Editing a minibinder against a plant ClpS domain

The target is the adaptor protein ClpS core domain-containing protein from Mesangiospermae: MHSSPPRNLQYQDRRKSQKRKSKKMAPPYRVILHNDNFNKREYVVQVLMKVIPGMTVDNAVNIMQEAHINGLAVVIVCAQADAEQHCMQLRGNGLLSSVEPDGGGC

The starting design is an 88-residue minibinder: RAEEIEFFLDLFAEMAESSPFSDEQSSFLRVLQRLYEIYKRRRERGESTEEEEEDDEEFLRFLLKILFKRFFKSSNAEEVEEILRRFQ

Computed backbone of the complex, before any changes:
Amino acid sequence: MHSSPPRNLQYQDRRKSQKRKSKKMAPPYRVILHNDNFNKREYVVQVLMKVIPGMTVDNAVNIMQEAHINGLAVVIVCAQADAEQHCMQLRGNGLLSSVEPDGGGC
Amino acid sequence: RAEEIEFFLDLFAEMAESSPFSDEQSSFLRVLQRLYEIYKRRRERGESTEEEEEDDEEFLRFLLKILFKRFFKSSNAEEVEEILRRFQ
């Protein structure tokens, strides 16, 4: 709950202060996998495990299923440069992928 | 071939009860069991074509091979190695 008026600006000061304190962290981006009807499920799982660092088979299966059910799924959240590299690698292997900023505010 | 899938899933479930699986192995086994239940229920209801059933079986077999390889890599799974050789 955001009090109104907040306890003499406590809420307002915290949000501004937190943004500046996390400046040394790269802003997060999310890599999206979109549903496709062309690739075999085995291949999608294999590409995810090959391209994405730390990808487990159970997560790869869940991601593939979420993309099928919801039309898209989040693959990984990471720094923009890494996210763009992962997206290029997914696309290079024939999957449908995109990158967008991760987080509230947009 | 569906019978082989069910046999190995039951085997892994029994192994998980008698000795601790890692969190990753347990999570993967649960995903595989759920996929098999969905496959089995759709087949029983006649909601899948023969081609779809074959595709589902191929995918389940693919996942089972990965689970077998994980036990092999853990070095404590000589039983799994023997089963993997027969399962091919």
């Amino acid at each position: 709950m955001h009090s109104s008026p907040p306890r003499n600006l406590q809420y307002q000061d915290r949000r501004k202060s937190q943004k500046r304190k996390s400046k040394k962290m790269a802003p997060p981006y999310r890599v999206i996998l979109h549903n496709d009807n062309f690739n075999k499920r085995e291949y999608v799982v294999q590409v995810l495990m090959k391209v994405i660092p730390g990808m487990t088979v159970d997560n790869a299966v869940n991601i593939m299923q979420e993309a099928h059910i919801n039309g898209l799924a989040v693959v990984i959240v990471c720094a923009q440069a890494d996210a763009e590299q992962h997206c290029m690698q997914l696309r290079g292997n024939g999957l449908l992928s995109s990158v967008e900023p991760d987080g509230g505010g947009c | 071939r569906a019978e082989e899938i069910e046999f190995f899933l039951d085997l892994f479930a029994e192994m998980a009860e008698s000795s601790p699986f890692s969190d990753e192995q347990s999570s993967f086994l649960r995903v595989l069991q759920r996929l098999y239940e969905i496959y089995k229920r759709r087949r029983e209801r006649g909601e899948s074509t023969e081609e779809e059933e074959e595709d589902d079986e191929e995918f389940l077999r693919f996942l089972l091979k990965i689970l077998f390889k994980r036990f092999f890599k853990s070095s404590n799974a000589e039983e799994v190695e023997e089963i993997l050789r027969r399962f091919q």

Every structure, contact and outcome described here is computed, and none is measured.

The first candidate carries F28Q and F62Y. The binder's F28, on its second helix, packs against target V57, while its F62, on the third helix, rests on target E42, V45 and Q46. The candidate ranks far lower than the start and has no reliable pose. Both edits add polar groups near valines, which may be costly, but their effects cannot be separated.

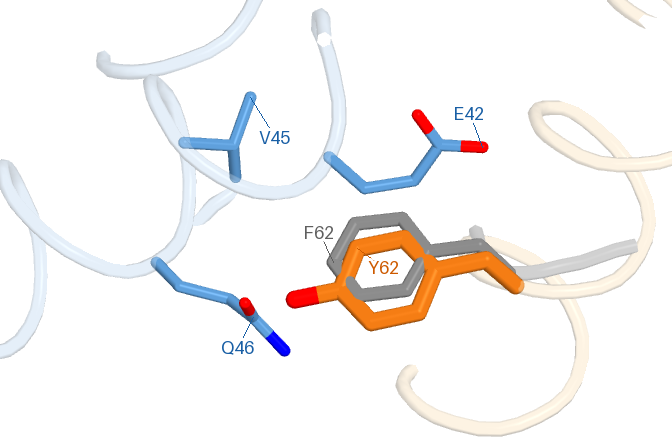
F62Y laid onto the earlier pose, with the old side chain gray, the new one orange and target E42, V45 and Q46 blue. Only one of the repeated predictions is pictured each time, with dashes for its possible hydrogen bonds; only those that persist from model to model count as bonds in the text.

Next come E58R and F62L. Binder E58 forms a salt bridge with target K40 but also lies near the like charge of target E42; F62 covers target E42, V45 and Q46. The calculation strongly disfavors the pair and cannot place the binder with confidence. Arginine could repel K40, and leucine offers less packing surface than an aromatic ring.

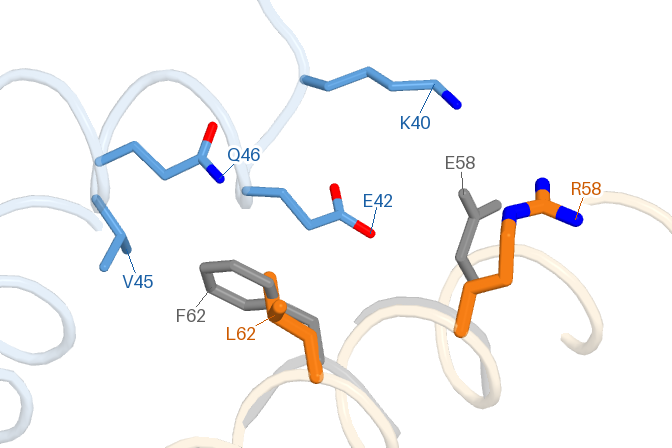
F62L and E58R laid onto the earlier pose, with target K40, E42, V45 and Q46.

E24D and L63M alter a second-helix glutamate that lies against target T56, near the acidic D58, and a third-helix leucine that packs on target V61. Predicted affinity falls sharply, and the pose is uncertain. Aspartate keeps the negative charge with less reach, and flexible methionine may fit the valine less snugly, though neither clearly explains so large a drop.

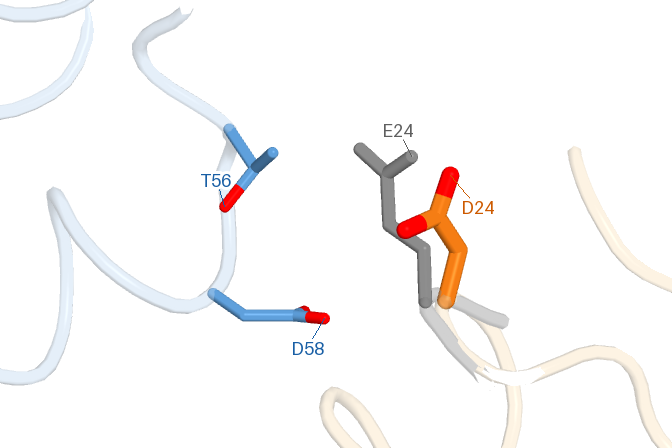
E24D beside target T56 and D58.

F28W and L35G both fall on the binder's second helix, where F28 meets target V57 and L35 grazes target V61 and Q65. This candidate ranks much worse, with no dependable model of the complex. Tryptophan may be too bulky here, while glycine removes a side chain and tends to destabilize helices.

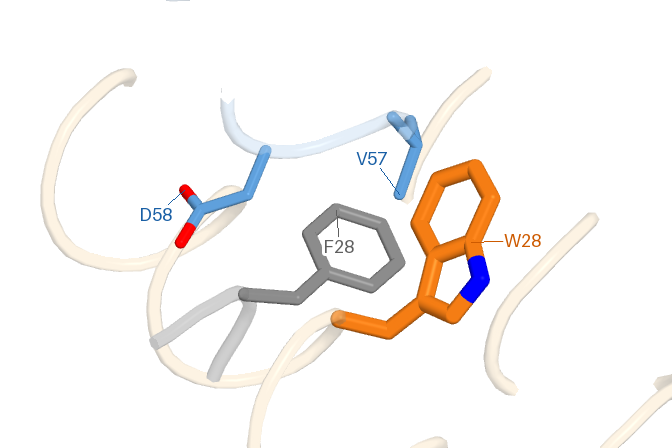
F28W with target V57 and D58.

The following candidate combines S27A and R70M. Binder S27 hydrogen-bonds to target D58, and binder R70, on the third helix, only brushes target M49 and V57. It ranks better and becomes the running best, with both edits carried forward. A27 now packs against D58, and M70 just reaches V57. The serine's hydrogen bond appears dispensable; the gain could come from alanine's preference for helices, from removing a charge near nonpolar target residues, or from both.

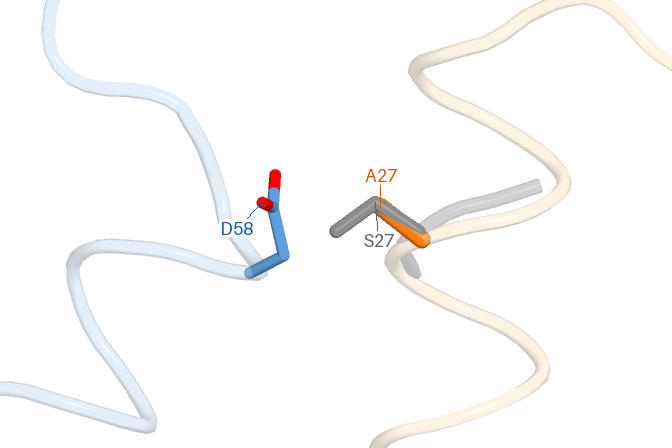
S27A next to target D58.

E24L and F62Q replace the glutamate lying on target T56 and the ring covering target E42, V45 and Q46. Against the new running best, the candidate ranks far lower and yields no trustworthy pose. Glutamine probably makes a poor substitute for a broad ring over V45, although the leucine may share the blame.

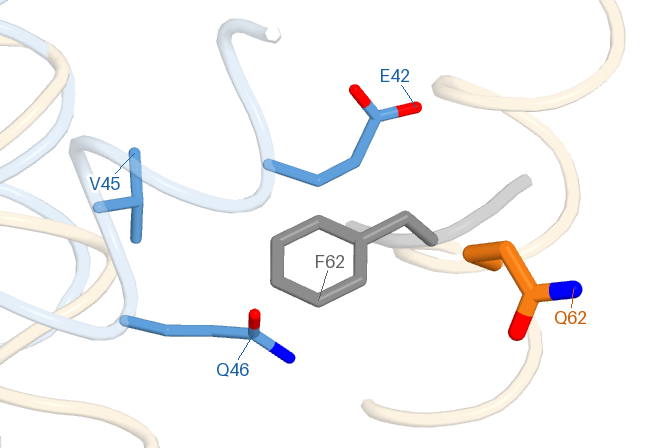
F62Q laid onto the earlier pose, with target E42, V45 and Q46.

E24R and F62W revisit the same binder positions, again starting from contacts with target T56 and with target E42, V45 and Q46. Predicted affinity rises, and both edits enter the running best. W62 keeps all the phenylalanine's partners, while R24 touches T56 only lightly. Elsewhere, binder L35 settles onto target V61 and binder Y39 gains a hydrogen bond to target R41. A larger ring may cover its patch more fully, and arginine may suit the neighborhood of target D58, but neither edit is tested alone.

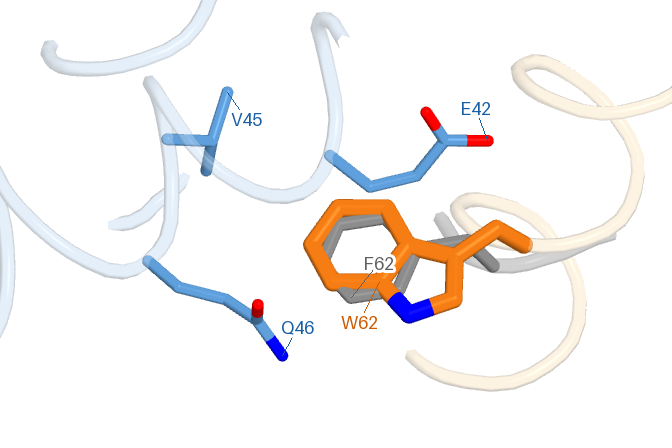
F62W against target E42, V45 and Q46.

F28K and R34Y change the binder's contact with target V57 and a second-helix arginine that hydrogen-bonds to target N62. The pair is heavily disfavored by the calculation, and the binder's placement is unresolved. Lysine brings a charge to a nonpolar contact, and tyrosine may be unable to reproduce the arginine's bond.

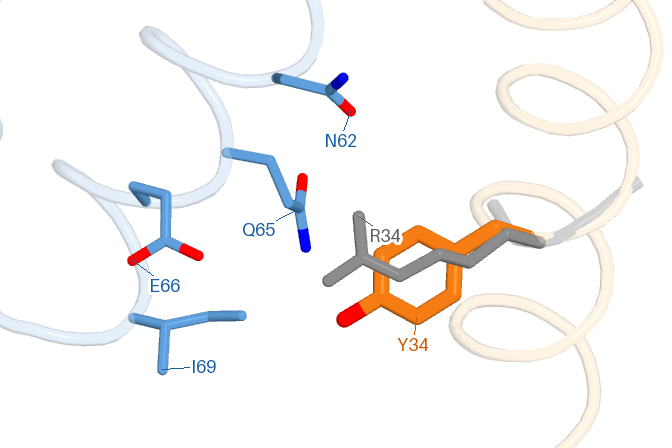
R34Y laid onto the earlier pose, with target N62, Q65, E66 and I69.

In the next candidate the edits are L35H and D55Q. Binder L35 packs on target V61 and Q65, and binder D55, on the third helix, has a hydrogen bond to target R41 that involves the backbone. It ranks far worse, without a credible pose. Histidine may pack less well than leucine, and glutamine removes a negative charge near R41 even if a backbone bond could survive.

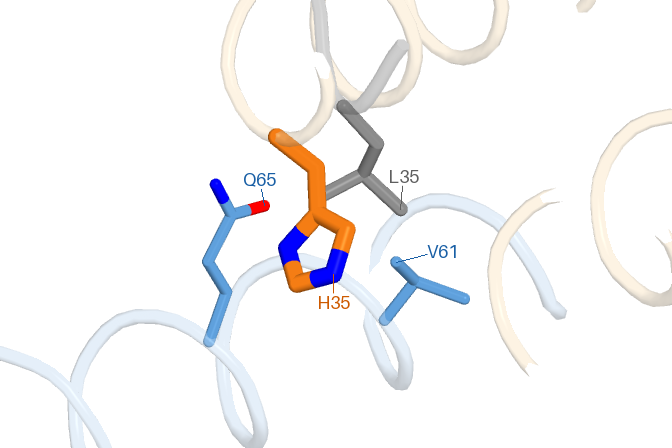
L35H with target V61 and Q65.

F28L is paired with R61L. Binder F28 sits against target V57, whereas binder R61, on the third helix, has no lasting target contact. The calculation favors this candidate, so the running best takes both edits. L28 still packs on V57, and L61 stays clear of the target. Leucine may fit the valine better while keeping the contact nonpolar, but an indirect effect of L61 on the binder's helices is also possible.

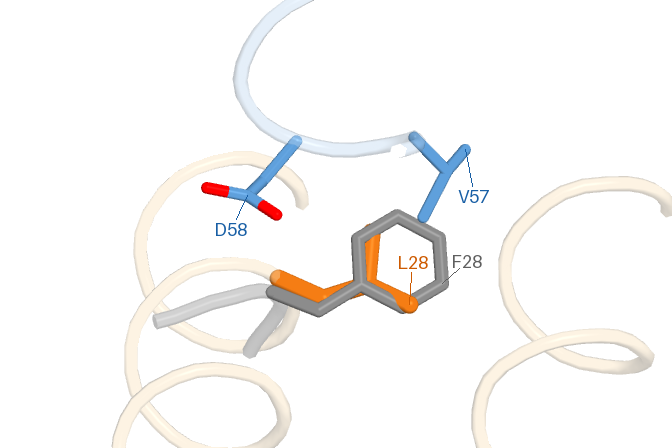
F28L with target V57 and D58.

L29Y and S75E affect a second-helix residue and a loop residue of the binder, neither in steady contact with the target. The candidate ranks much lower. The new side chains also stay off the target, yet binder R24 loses its packing on target T56 and binder Y39 its bond to target R41, while binder R34 gains bonds to target N62 and Q65. The effect seems indirect, perhaps a shift in how the second helix sits.

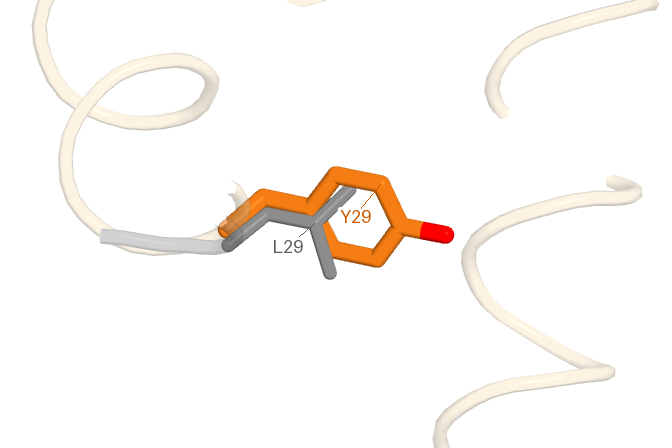
L29Y, with no target residue close enough to draw.

L29Y returns with E53V, on the binder's third helix; neither original residue holds a target contact. Predicted affinity falls. Y29 and V53 make no steady contacts either, and binder Y39 again loses its bond to target R41. Tyrosine might disturb the binder's own packing, and valine is a weak helix former.

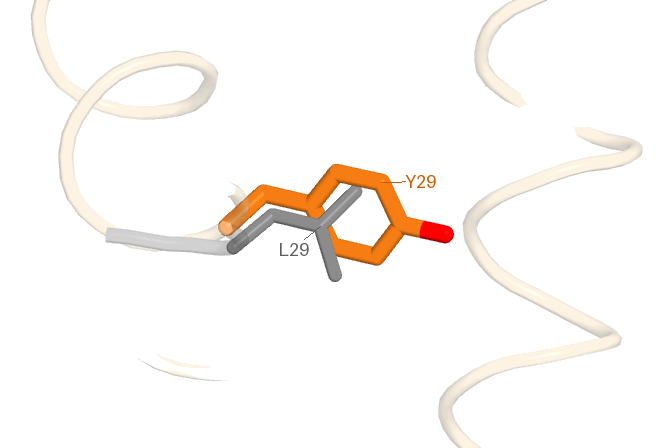
L29Y, without any target residue in drawing range.

F7W, on the binder's first helix, comes with N76L in a loop, both at positions lacking steady target contact. This candidate ranks worse than the running best. Neither replacement engages the target, and the bond from binder Y39 to target R41 disappears. The contacts do not show how these edits cause that.

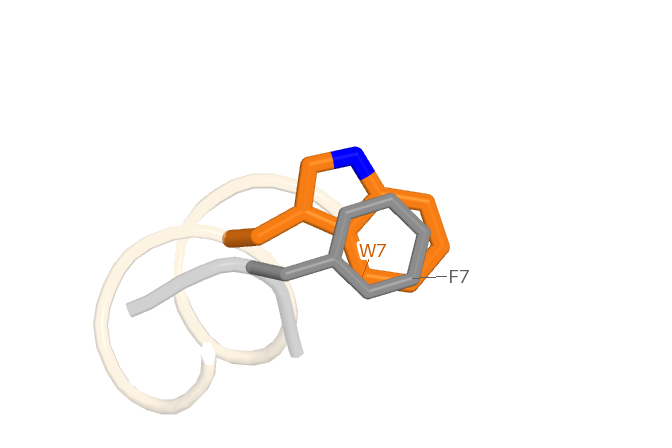
F7W, with no target residue near enough to show.

Another candidate joins L29Y to I38E. Binder L29 is off the interface, and binder I38, on the second helix, skims target Q65. It ranks lower. E38 hydrogen-bonds to Q65 and binder R34 bonds to target N62 and Q65, but binder Y39 lets go of target R41. Extra hydrogen bonds do not ensure a better rank. L29Y has now lost ground with each of its partners, which casts suspicion on it without isolating it.

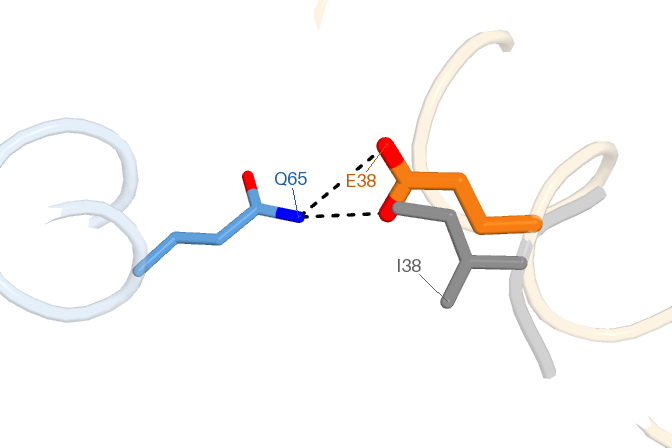
I38E beside target Q65.

L28T and D56E alter the leucine on target V57 and a third-helix aspartate that forms a salt bridge with target R41. Predicted affinity drops steeply. T28 still packs on V57 and E56 keeps the bridge, though binder Y39 loses its bond to R41. Threonine offers less nonpolar surface and suits helices less well, and the longer glutamate may displace R41, so keeping the same partners need not mean keeping the fit.

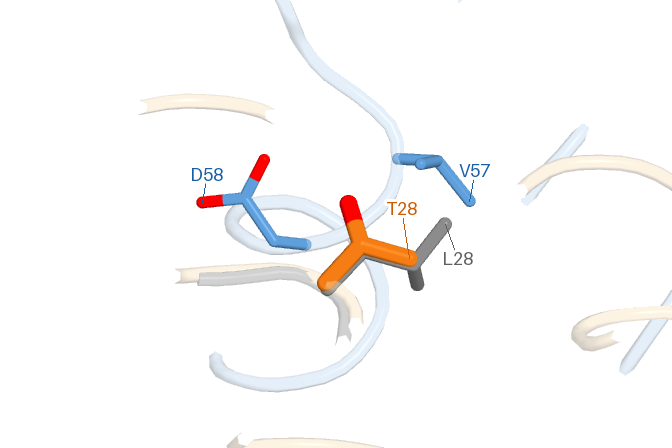
L28T with target V57 and D58.

A27N and L63D replace binder residues that pack on target D58 and V61, respectively. The calculation disfavors them by a wide margin and finds no convincing pose. Burying aspartate against a valine is a likely cost, and asparagine may crowd the space that alanine fills.

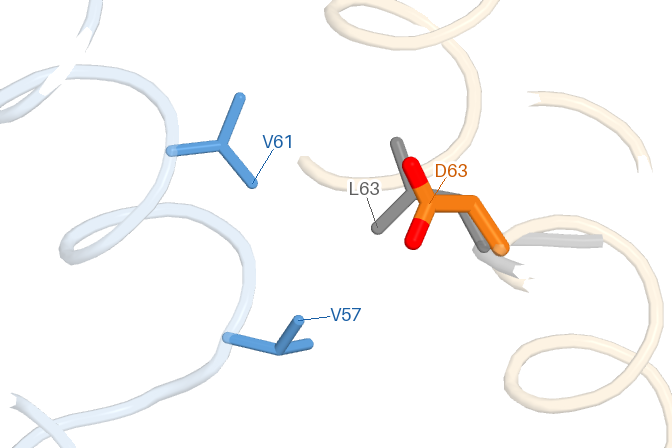
L63D laid onto the earlier pose, with target V57 and V61.

R24Y and L35T change the binder's contacts with target T56 and Q65. The result ranks far below the running best. Y24 still packs on T56 and T35 hydrogen-bonds to Q65, while binder Y39 loses its bond to target R41. The new bond may not repay the loss of leucine's packing, and the positive charge near target D58 is also gone.

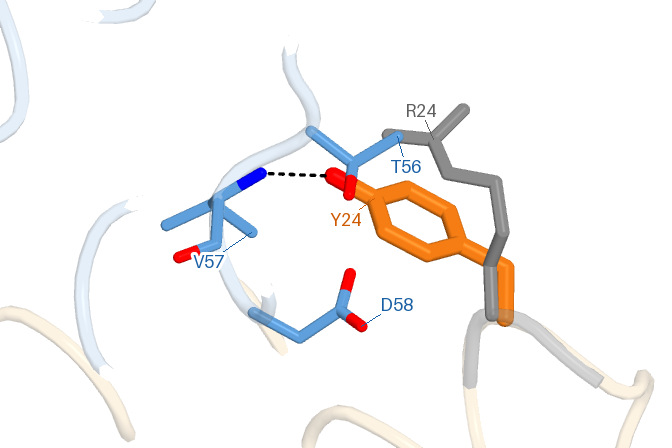
R24Y with target T56, V57 and D58.

L35S and L63Y replace the leucines lying on target Q65 and V61. Here the candidate ranks much worse. S35 bonds to Q65, and Y63 spreads over target V57 and V61. Binder L28 moves from V57 to target D58, binder A27 leaves D58, and binder Y39 releases target R41, which now has the like charge of binder R42 nearby. The bulky tyrosine may be pushing the second helix out of place.

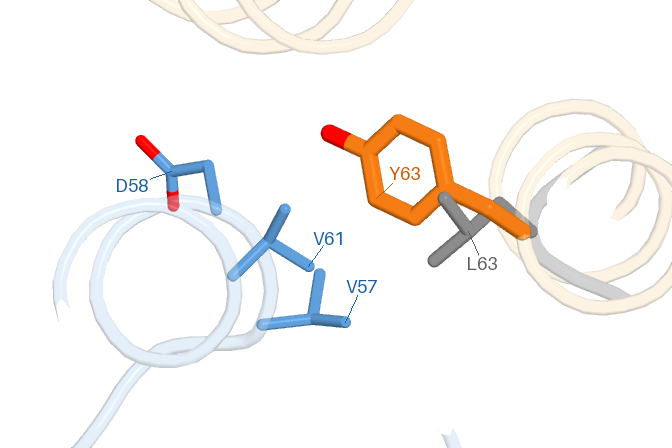
L63Y with target V57, D58 and V61.

E58F and F59P edit neighbors on the binder's third helix. E58 lies near the like charge of target E42, and F59 packs across target R41, E42, V45, V61 and M64. Predicted affinity falls a long way, and no reliable pose emerges. Proline removes a central ring and probably distorts the helix, which could outweigh any relief of charge repulsion.

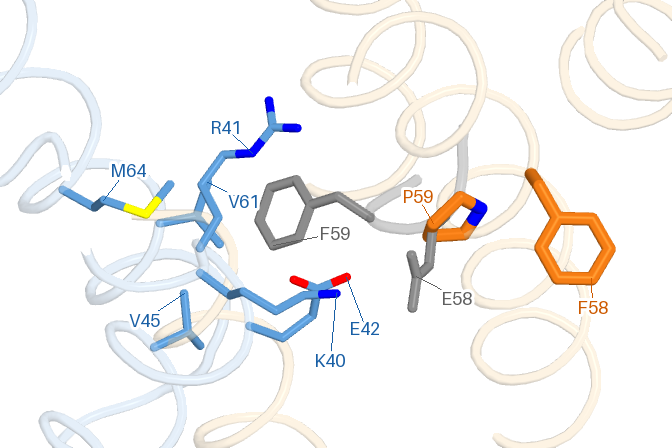
F59P and E58F laid onto the earlier pose, with target K40, R41, E42, V45, V61 and M64.

The best design overall carries E24R, S27A, F28L, R61L, F62W and R70M. It ranks far higher than the start, and its predicted interface is confident. Its sequence is: RAEEIEFFLDLFAEMAESSPFSDRQSALLRVLQRLYEIYKRRRERGESTEEEEEDDEEFLLWLLKILFKMFFKSSNAEEVEEILRRFQ

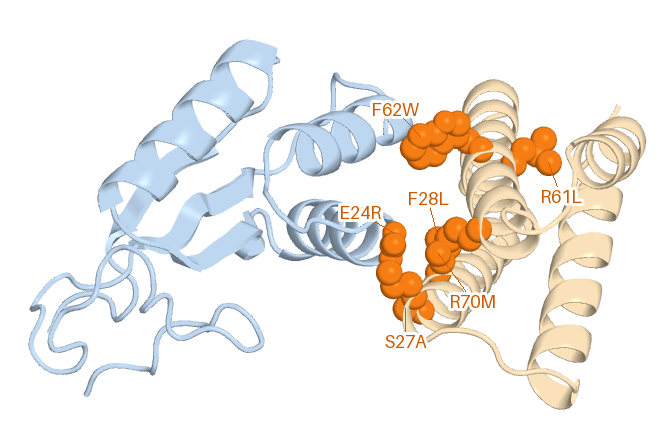
The final complex, with the target pale blue, the binder pale orange and side chains that differ from the start as orange spheres.

For this target, the predictions favor two binder helices laying nonpolar side chains across target V45, V57, V61 and M64. On the third helix, F59 supplies a central aromatic ring, W62 covers target E42, V45 and Q46, and L63 and I66 meet target V61 and V57. On the second, they favor a small alanine at 27, leucines at 28 and 35, and arginine at 24, with V31 retained against target D58 and V61. Target R41 is held by the acidic binder residues D55 and D56 and by binder Y39, whose bond is lost in many lower-ranking candidates.

The predictions disfavor candidates with polar, charged or oversized residues at binder positions 28 and 63, with tyrosine, leucine or glutamine at 62, with leucine 35 traded for a polar residue or glycine, with proline at 59, or with tyrosine at 29, even though that position is off the interface. Because every candidate carries two edits, each single-position preference remains an inference.